The target was a bacterial glucosamine-6-phosphate deaminase.

Target sequence: MQVIVTENFDQSCEYAAKIIADVVRNKPDARLGLATGGTAEAIYPFLVREYKEKNLDFSKVSTVNLDEYVGLEPDHPQSYRYFMDRNLFDFVNIDKKNTYIVSGVGDVEKNLADFKQKLSEKPIDIQLLGIGPNGHIGFNEPGSALKLSAHIETLNESTIQANSRFFQNKDEVPRRAITMGIGDIMRAKRIVLVATGEKKADAIRGLILGDELNFNNPSTVIKVHPDATVIIDRELANIVGYKAE

Starting binder: QHFAGLNRKEHNLNMDIIDAEDDAEINEDYLKKVERILKKLERALKEYEEALAKGDEAVENDPIFMGKYRRAQRYTVIFRRYRKQIKEEIAAQ

The predicted pose of the binder on its target:
Amino acid sequence: MQVIVTENFDQSCEYAAKIIADVVRNKPDARLGLATGGTAEAIYPFLVREYKEKNLDFSKVSTVNLDEYVGLEPDHPQSYRYFMDRNLFDFVNIDKKNTYIVSGVGDVEKNLADFKQKLSEKPIDIQLLGIGPNGHIGFNEPGSALKLSAHIETLNESTIQANSRFFQNKDEVPRRAITMGIGDIMRAKRIVLVATGEKKADAIRGLILGDELNFNNPSTVIKVHPDATVIIDRELANIVGYKAE
Amino acid sequence: QHFAGLNRKEHNLNMDIIDAEDDAEINEDYLKKVERILKKLERALKEYEEALAKGDEAVENDPIFMGKYRRAQRYTVIFRRYRKQIKEEIAAQ
């Protein structure tokens, strides 16, 4: 596991985008495991810059997203299809037929089976991850069994409450998500995890300084991945107590 | 127009946004934090819109600038909703 410390969050995002761009340059038909959320949102503009200014070619790239809410149509502003289109896919030359995001609507069990099939068809060359304050990756939450395969996860009440600000009605807030399991994440050939903010300090300390695989910090499974890079900014590194060269 | 000065202000704003999203406490202190962040977001949007109004194609075609502008637009809407939600919950106590 490699730990990279950058001077600030923008540099962390740029560093992550350059790693992903490098994978695509070395393998033009690479399969990318992609994430959503505030950290990913900040990364994707730098990847678009690699396309526009440095001739990064997405025409043969395929993607698979970590997760999707149950109950949101693809055109819903809070769906992960909408997120990915507006932050990355609309701005690069990717063929949208090659962009996979599991459907959260219709027959959810059939959609889960389709997701499992999609994950088995081609290895993920690089998986982008964020991290929650409790160490969750994707929707793999602490305090439950860590499932190896893709599954439907029930969101905890704190997540539902935090998400309520994105919806006009509380009844619209998703209570379930379809997510990659820990095994699916760990089968990626390479992992890049980006973290910032003091609330991430306990989880990141467990991940980069601790000596345990800890169910109360799901991110710690990354310790045993053969090719993982964890990128944090200087401020978070200082809070965690990590010294880098 | 060079992006360097906006980058430093945006770094601090990004850190504030992430910190506020990770903190779910409903009280007067958190409301003040949300209102402070919202004021910073509205100021950032004004600065982005002034830069765009100059018509400089380098600014309009910069994916980093445009990404940060879209993010500021989105979070301004979110934080206005969150401010309203927090005020209603405090008033219901």

Every structure and binding outcome here was predicted by computation, and none was measured.

## Candidate 1

We begin with three replacements in the binder: D to L at position 19, E to Y at 21 and Y to W at 82. D19 sat near the target's like-charged E198, while E21 and Y82 rested against its R165.

With these, the binder was predicted to hold the target far less firmly, so the starting design remained the baseline. No reliable pose emerged to explain why.

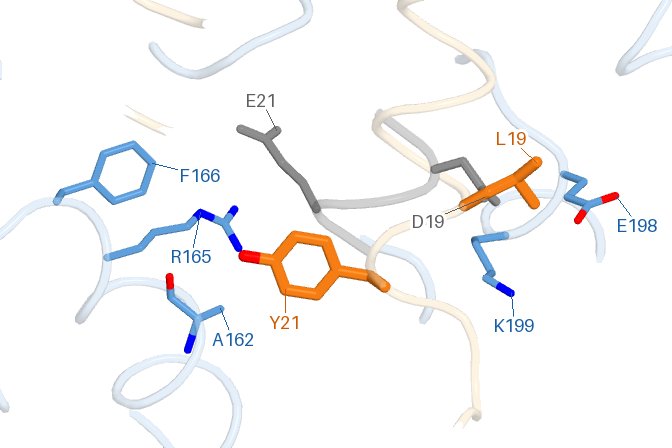
Binder positions 19 (D to L) and 21 (E to Y), overlaid on the baseline pose near target R165 and E198, with old side chains gray, new ones orange and target residues blue. Here and below, any dashes link polar atoms that lie close in one sampled model; the text goes by what most predictions agree on, which may be fewer bonds.

## Candidate 2

Next came K to R at position 68, Y to R at 75 and I to F at 78. K68 formed a salt bridge with target D10, Y75 grazed target G38 and E41, and I78 lay against target F166.

These replacements rendered the binder far less potent in predicted binding. It could not be placed with confidence, leaving the cause open.

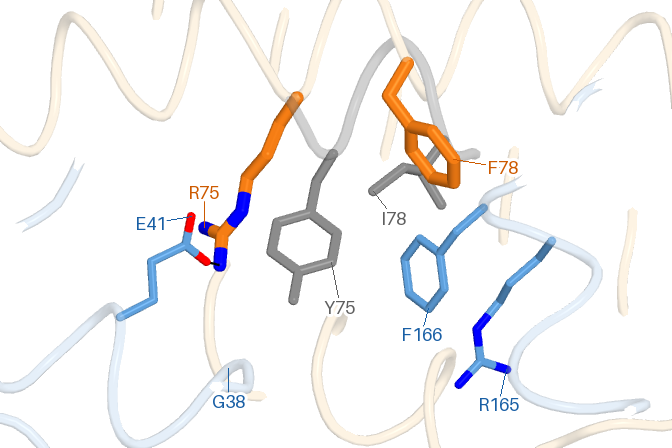
I to F at position 78 and Y to R at 75, beside target G38, E41, R165 and F166.

## Candidate 3

This candidate carried D to N at position 22 and P to E at 63. D22 touched the target's P133 and K199, and P63 nestled against its V48, R49 and K52.

Benchmarked against the baseline, it ranked lower for predicted binding. E63 gained a salt bridge to target K52 but let go of R49, and N22 lost P133. Perhaps the new charge pair could not repay the lost packing.

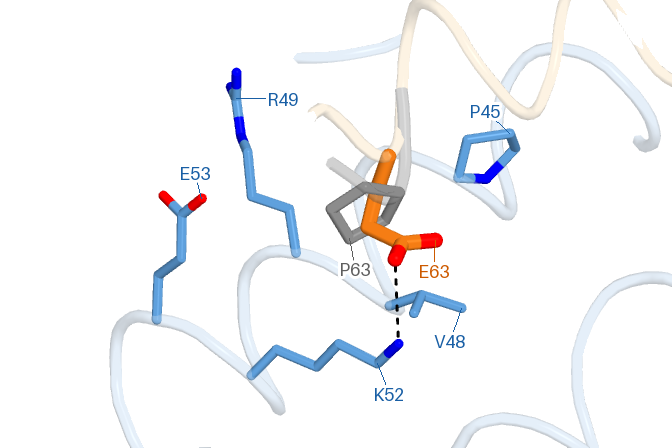
P to E at position 63, facing target V48, R49 and K52.

## Candidate 4

Here we had I to A at position 26, I to M at 64 and R to A at 81. On the target, I26 brushed Q161, I64 sat against P45, F46 and R49, and R81 hydrogen-bonded to the backbone of F166.

The modelled binder held the target much less firmly, and no trustworthy pose remained. Flexible methionine may have suited that patch less well than branched isoleucine, but the replacements were not tested separately.

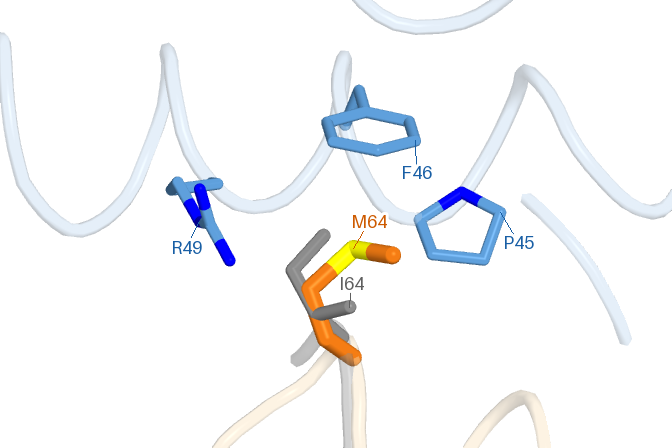
I to M at position 64, beside target P45, F46 and R49.

## Candidate 5

The replacements were N to K at position 14, which skimmed target D10, and N to W at 61, whose backbone hydrogen-bonded to target K52.

They left the binder less potent in predicted binding. K14 reached target F9, but binder I18 lost that ring, and W61 only brushed K52. The longer side chains may have disturbed the existing fit.

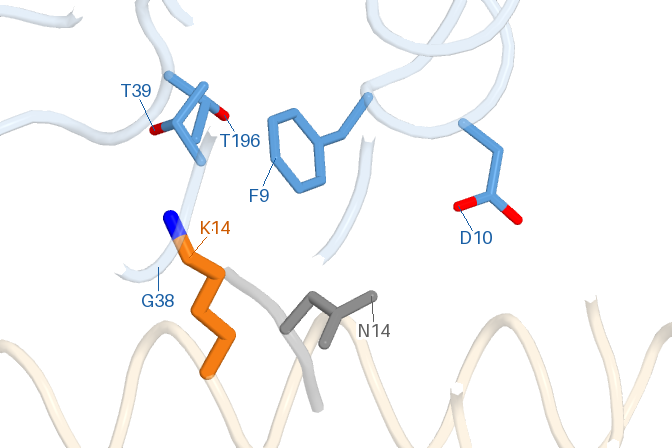
N to K at position 14, near target F9 and D10.

## Candidate 6

Now take H to F at position 11, M to R at 15 and R to K at 80. H11 grazed the target's N8 and F9, M15 lightly met its F9, T196, G197 and E235, and R80 made no lasting contact.

Set against the baseline, this variant ranked higher for predicted binding and became the new baseline. F11 settled against target D10, R15 formed a salt bridge with target E235, and K80 stayed unengaged. Binder N14, I18 and D19 also gained contacts, although R81 lost its hydrogen bond. The first helix was probably better seated, but no single replacement could claim the credit.

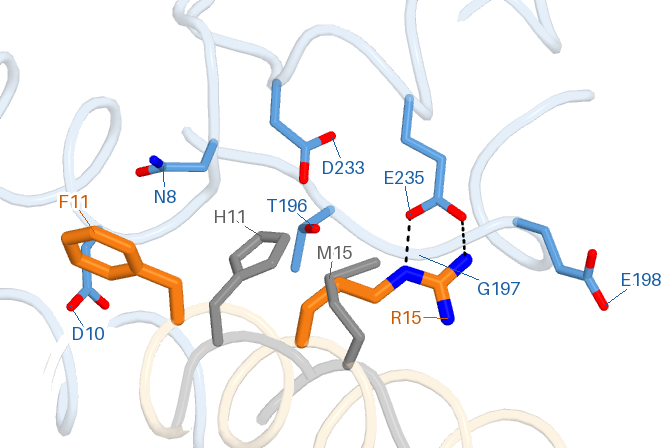
M to R at position 15 and H to F at 11, near target N8, D10 and E235.

## Candidate 7

This one paired N to Y at position 61, by now only skimming target K52, with R to G at 74, which had a salt bridge to target E41.

With this pair, the binder was expected to hold the target far less firmly. Neither new residue engaged the target. Glycine removed the charge pair and, being poor at sustaining helices, may also have loosened the fourth helix.

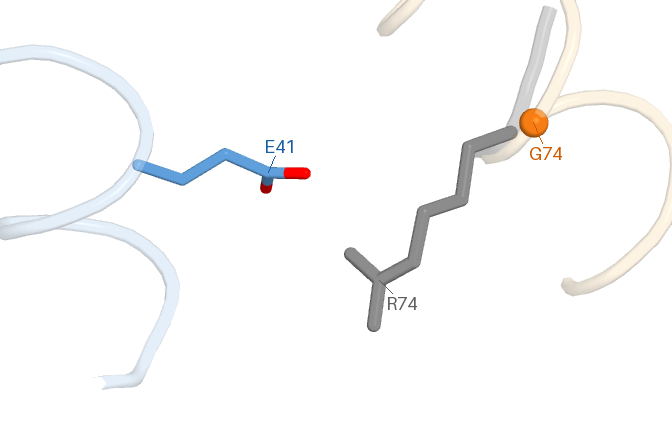
R to G at position 74, opposite target E41.

## Candidate 8

Next were R to M at position 71 and Y to L at 82. R71 lay against target E41, while Y82 both rested on and hydrogen-bonded to target R165.

The replacements made the binder more potent in predicted binding, and both were carried forward in the new baseline. M71 spread across target G38, E41 and A42, and L82 still touched R165. Binder R81 regained its hydrogen bond to target F166 and reached F167. Glycine and alanine offer little bulk or polarity, which plausibly suited an uncharged methionine, though leucine may have contributed too.

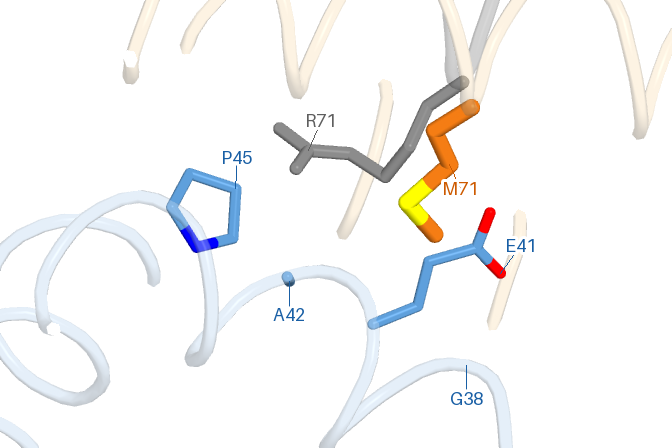
R to M at position 71, over target G38, E41 and A42.

## Candidate 9

Here the binder took R to K at position 8 and R to N at 81. R8 had no stable contact, while R81 hydrogen-bonded to the target's F166 backbone and touched its F167 and Q168.

Compared with the baseline, it ranked about equally for predicted binding and was not kept. K8 stayed free and N81 merely grazed target R165, suggesting that the arginine's contacts were dispensable.

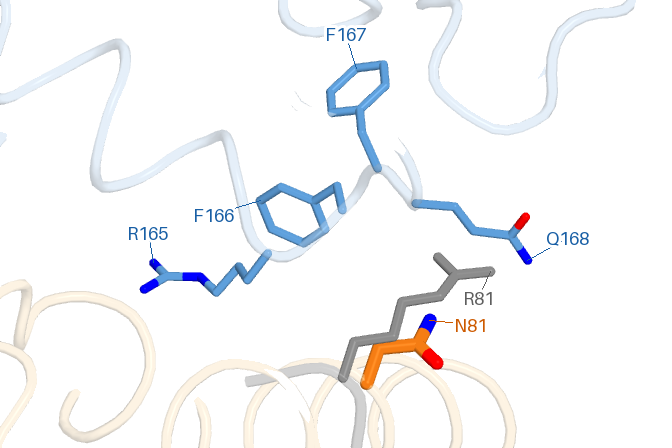
R to N at position 81, beside target R165 through Q168.

## Candidate 10

This candidate combined E to P at position 57, which had no regular target partner, with M back to R at 71, which covered target G38, E41 and A42.

The binder was predicted to hold the target far less firmly. R71 formed a salt bridge with E41 but lost G38. That fitted a preference for methionine, although proline may also have distorted the binder's third helix.

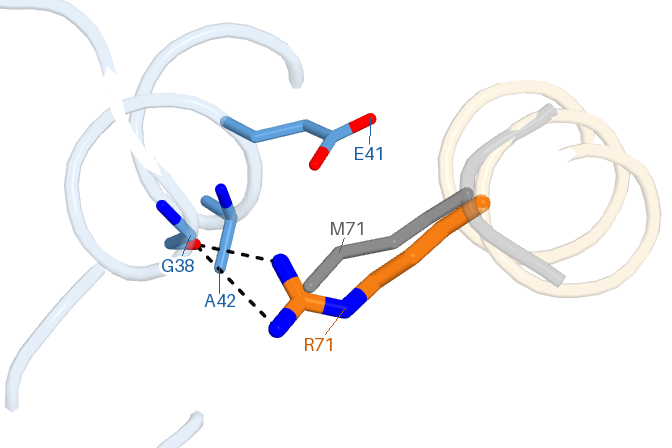
M to R at position 71, near target G38, E41 and A42.

## Candidate 11

M to R at position 71 returned, alongside E to L at 21 and K to E at 54. Besides M71's patch, this involved target R165, hydrogen-bonded to E21's backbone, and target F166, against which E21 rested. K54 had no persistent contact.

The trio rendered the binder far less potent in predicted binding. It adopted a different pose, with L21 against target I182, M186, F215 and V221. An exposed leucine may have favored this competing greasy surface.

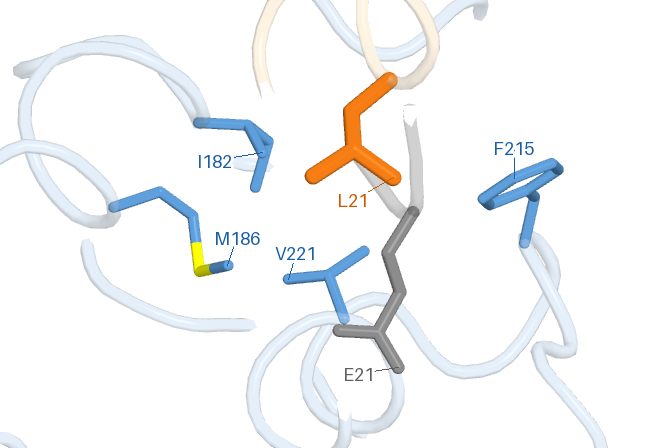
E to L at position 21, with the baseline binder overlaid on the variant's pose near target I182, M186, F215 and V221.

## Candidate 12

Then came I to S at position 18, E to Y at 21 and K to R at 68. On the target, I18 lay against F9, G38 and T196, E21 met R165 and F166, and K68 paired with D10.

Benchmarked against the baseline, the variant ranked far lower for predicted binding. Y21 and R68 preserved those contacts, whereas S18 only skimmed target T196 and K200. Lost hydrophobic bulk at 18 was a likely contributor.

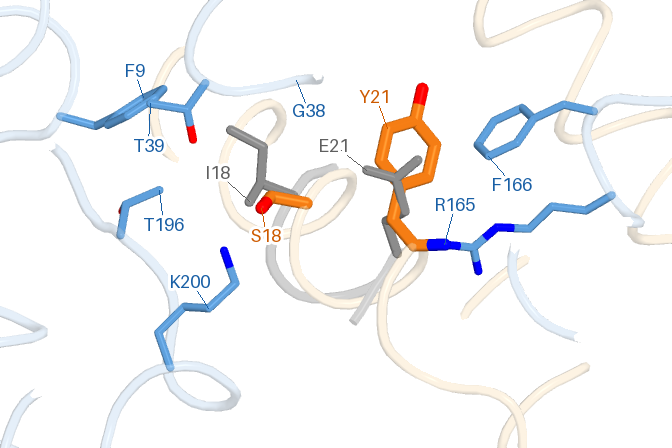
I to S at position 18 and E to Y at 21, near target F9, T196, R165 and F166.

## Candidate 13

The replacements here were F to M at position 3, K to R at 68 and I to V at 78. F3 touched target F46, K68 paired with target D10, and I78 leaned on target R165 and F166.

With these, the modelled binder held the target less firmly. R68 and V78 kept their partners, but M3 disengaged. Losing the contact between aromatic rings may have mattered, as may valine's smaller size.

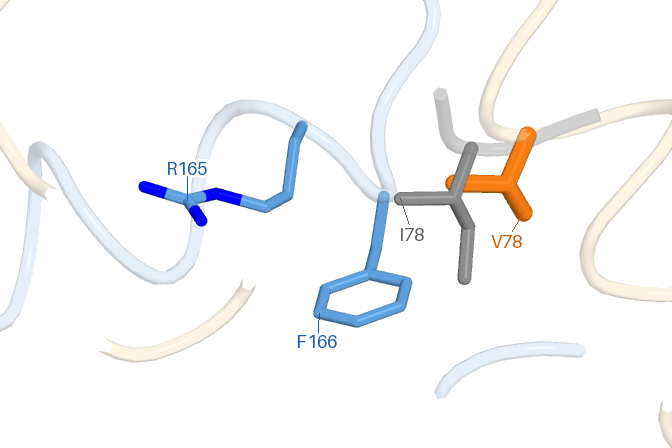
I to V at position 78, beside target R165 and F166.

## Candidate 14

Consider D to R at position 19, D to W at 23 and Y to K at 75. D19 touched target G197 and hydrogen-bonded to the backbone of target E198, despite their like charges. D23 met target K199, and Y75 grazed target G38 and E41.

These made the binder much less potent in predicted binding. Yet R19 formed salt bridges with target E198 and E235, K75 formed one with E41, and W23 still touched K199. Position 19's hydrogen bond vanished, however, and binder M71 lost target G38 and A42. Those losses may have outweighed the added charge pairs.

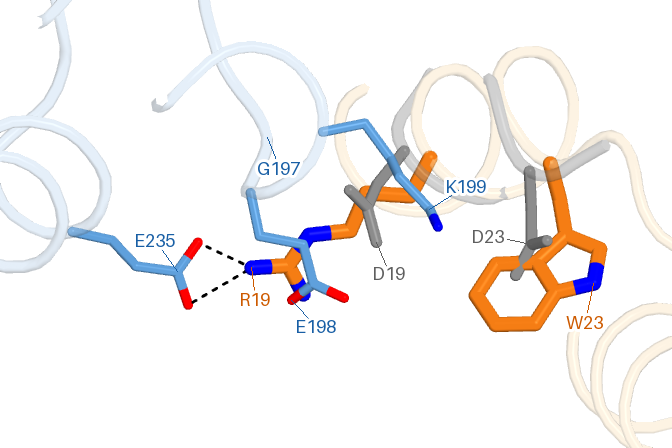
D to R at position 19 and D to W at 23, near target E198, K199 and E235.

## Candidate 15

R to N at position 81, the residue contacting target F166 through Q168, appeared again, now with I to L at 90, which had no consistent target contact.

Against the baseline, the variant ranked about level for predicted binding and was set aside. L90 stayed free and N81 only brushed target R165, again suggesting tolerance at 81.

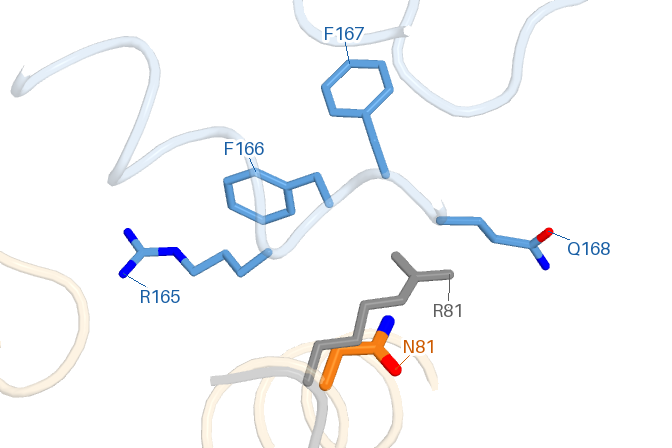
R to N at position 81, near target R165, F166, F167 and Q168.

## Candidate 16

This candidate joined R to N at position 81 with E to L at 21. R81 contacted target F166 through Q168, and E21 met target R165 and F166.

The binder was predicted to hold the target far less firmly, with no dependable pose. Since N81 had been tolerated twice, L21 was the likely cause. Glutamate may have suited the positive charge of nearby R165, although its hydrogen bond came from the backbone and the contacts did not settle the matter.

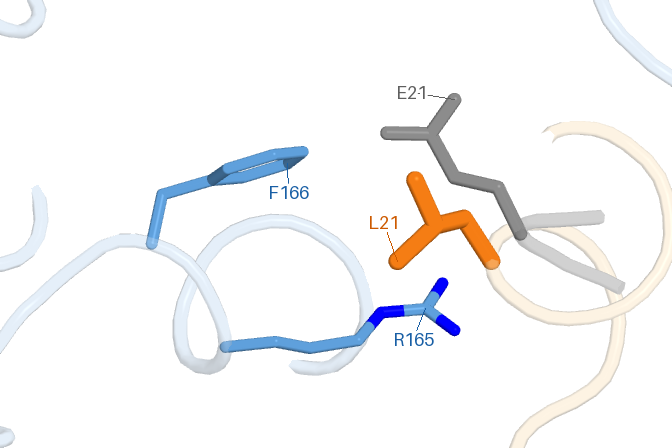
E to L at position 21, beside target R165 and F166.

## What the target wanted

The overall best was candidate 8, predicted to bind far better than the starting design, with a confidently modelled interface. It carried F11, R15, M71, K80 and L82.

Final binder: QHFAGLNRKEFNLNRDIIDAEDDAEINEDYLKKVERILKKLERALKEYEEALAKGDEAVENDPIFMGKYRMAQRYTVIFKRLRKQIKEEIAAQ

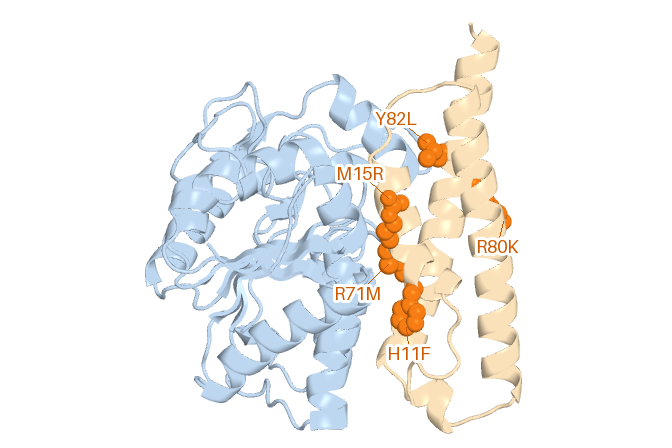
The final complex, with the target pale blue, the binder pale orange and side chains that differ from the start as orange spheres.

The predictions favored a binder gripping with its first and fourth helices, though the grouped replacements made individual preferences tentative. Nonpolar side chains suited I18 against target F9 and T196, M71 over target G38 and A42, and I78 and L82 around target R165 and F166. Binder F3, P63 and I64 covered the target's patch from P45 to K52, and F11 rested against its D10.

Positive charges at binder positions 15, 68 and 74 matched target E235, D10 and E41, respectively. The predictions also favored keeping the acidic binder residues D19, E21 and D22, while position 81 tolerated a shorter polar side chain.

They argued against leucine at 21, a small polar residue at 18, glycine or proline within the helices, and extra salt bridges bought at the expense of close packing.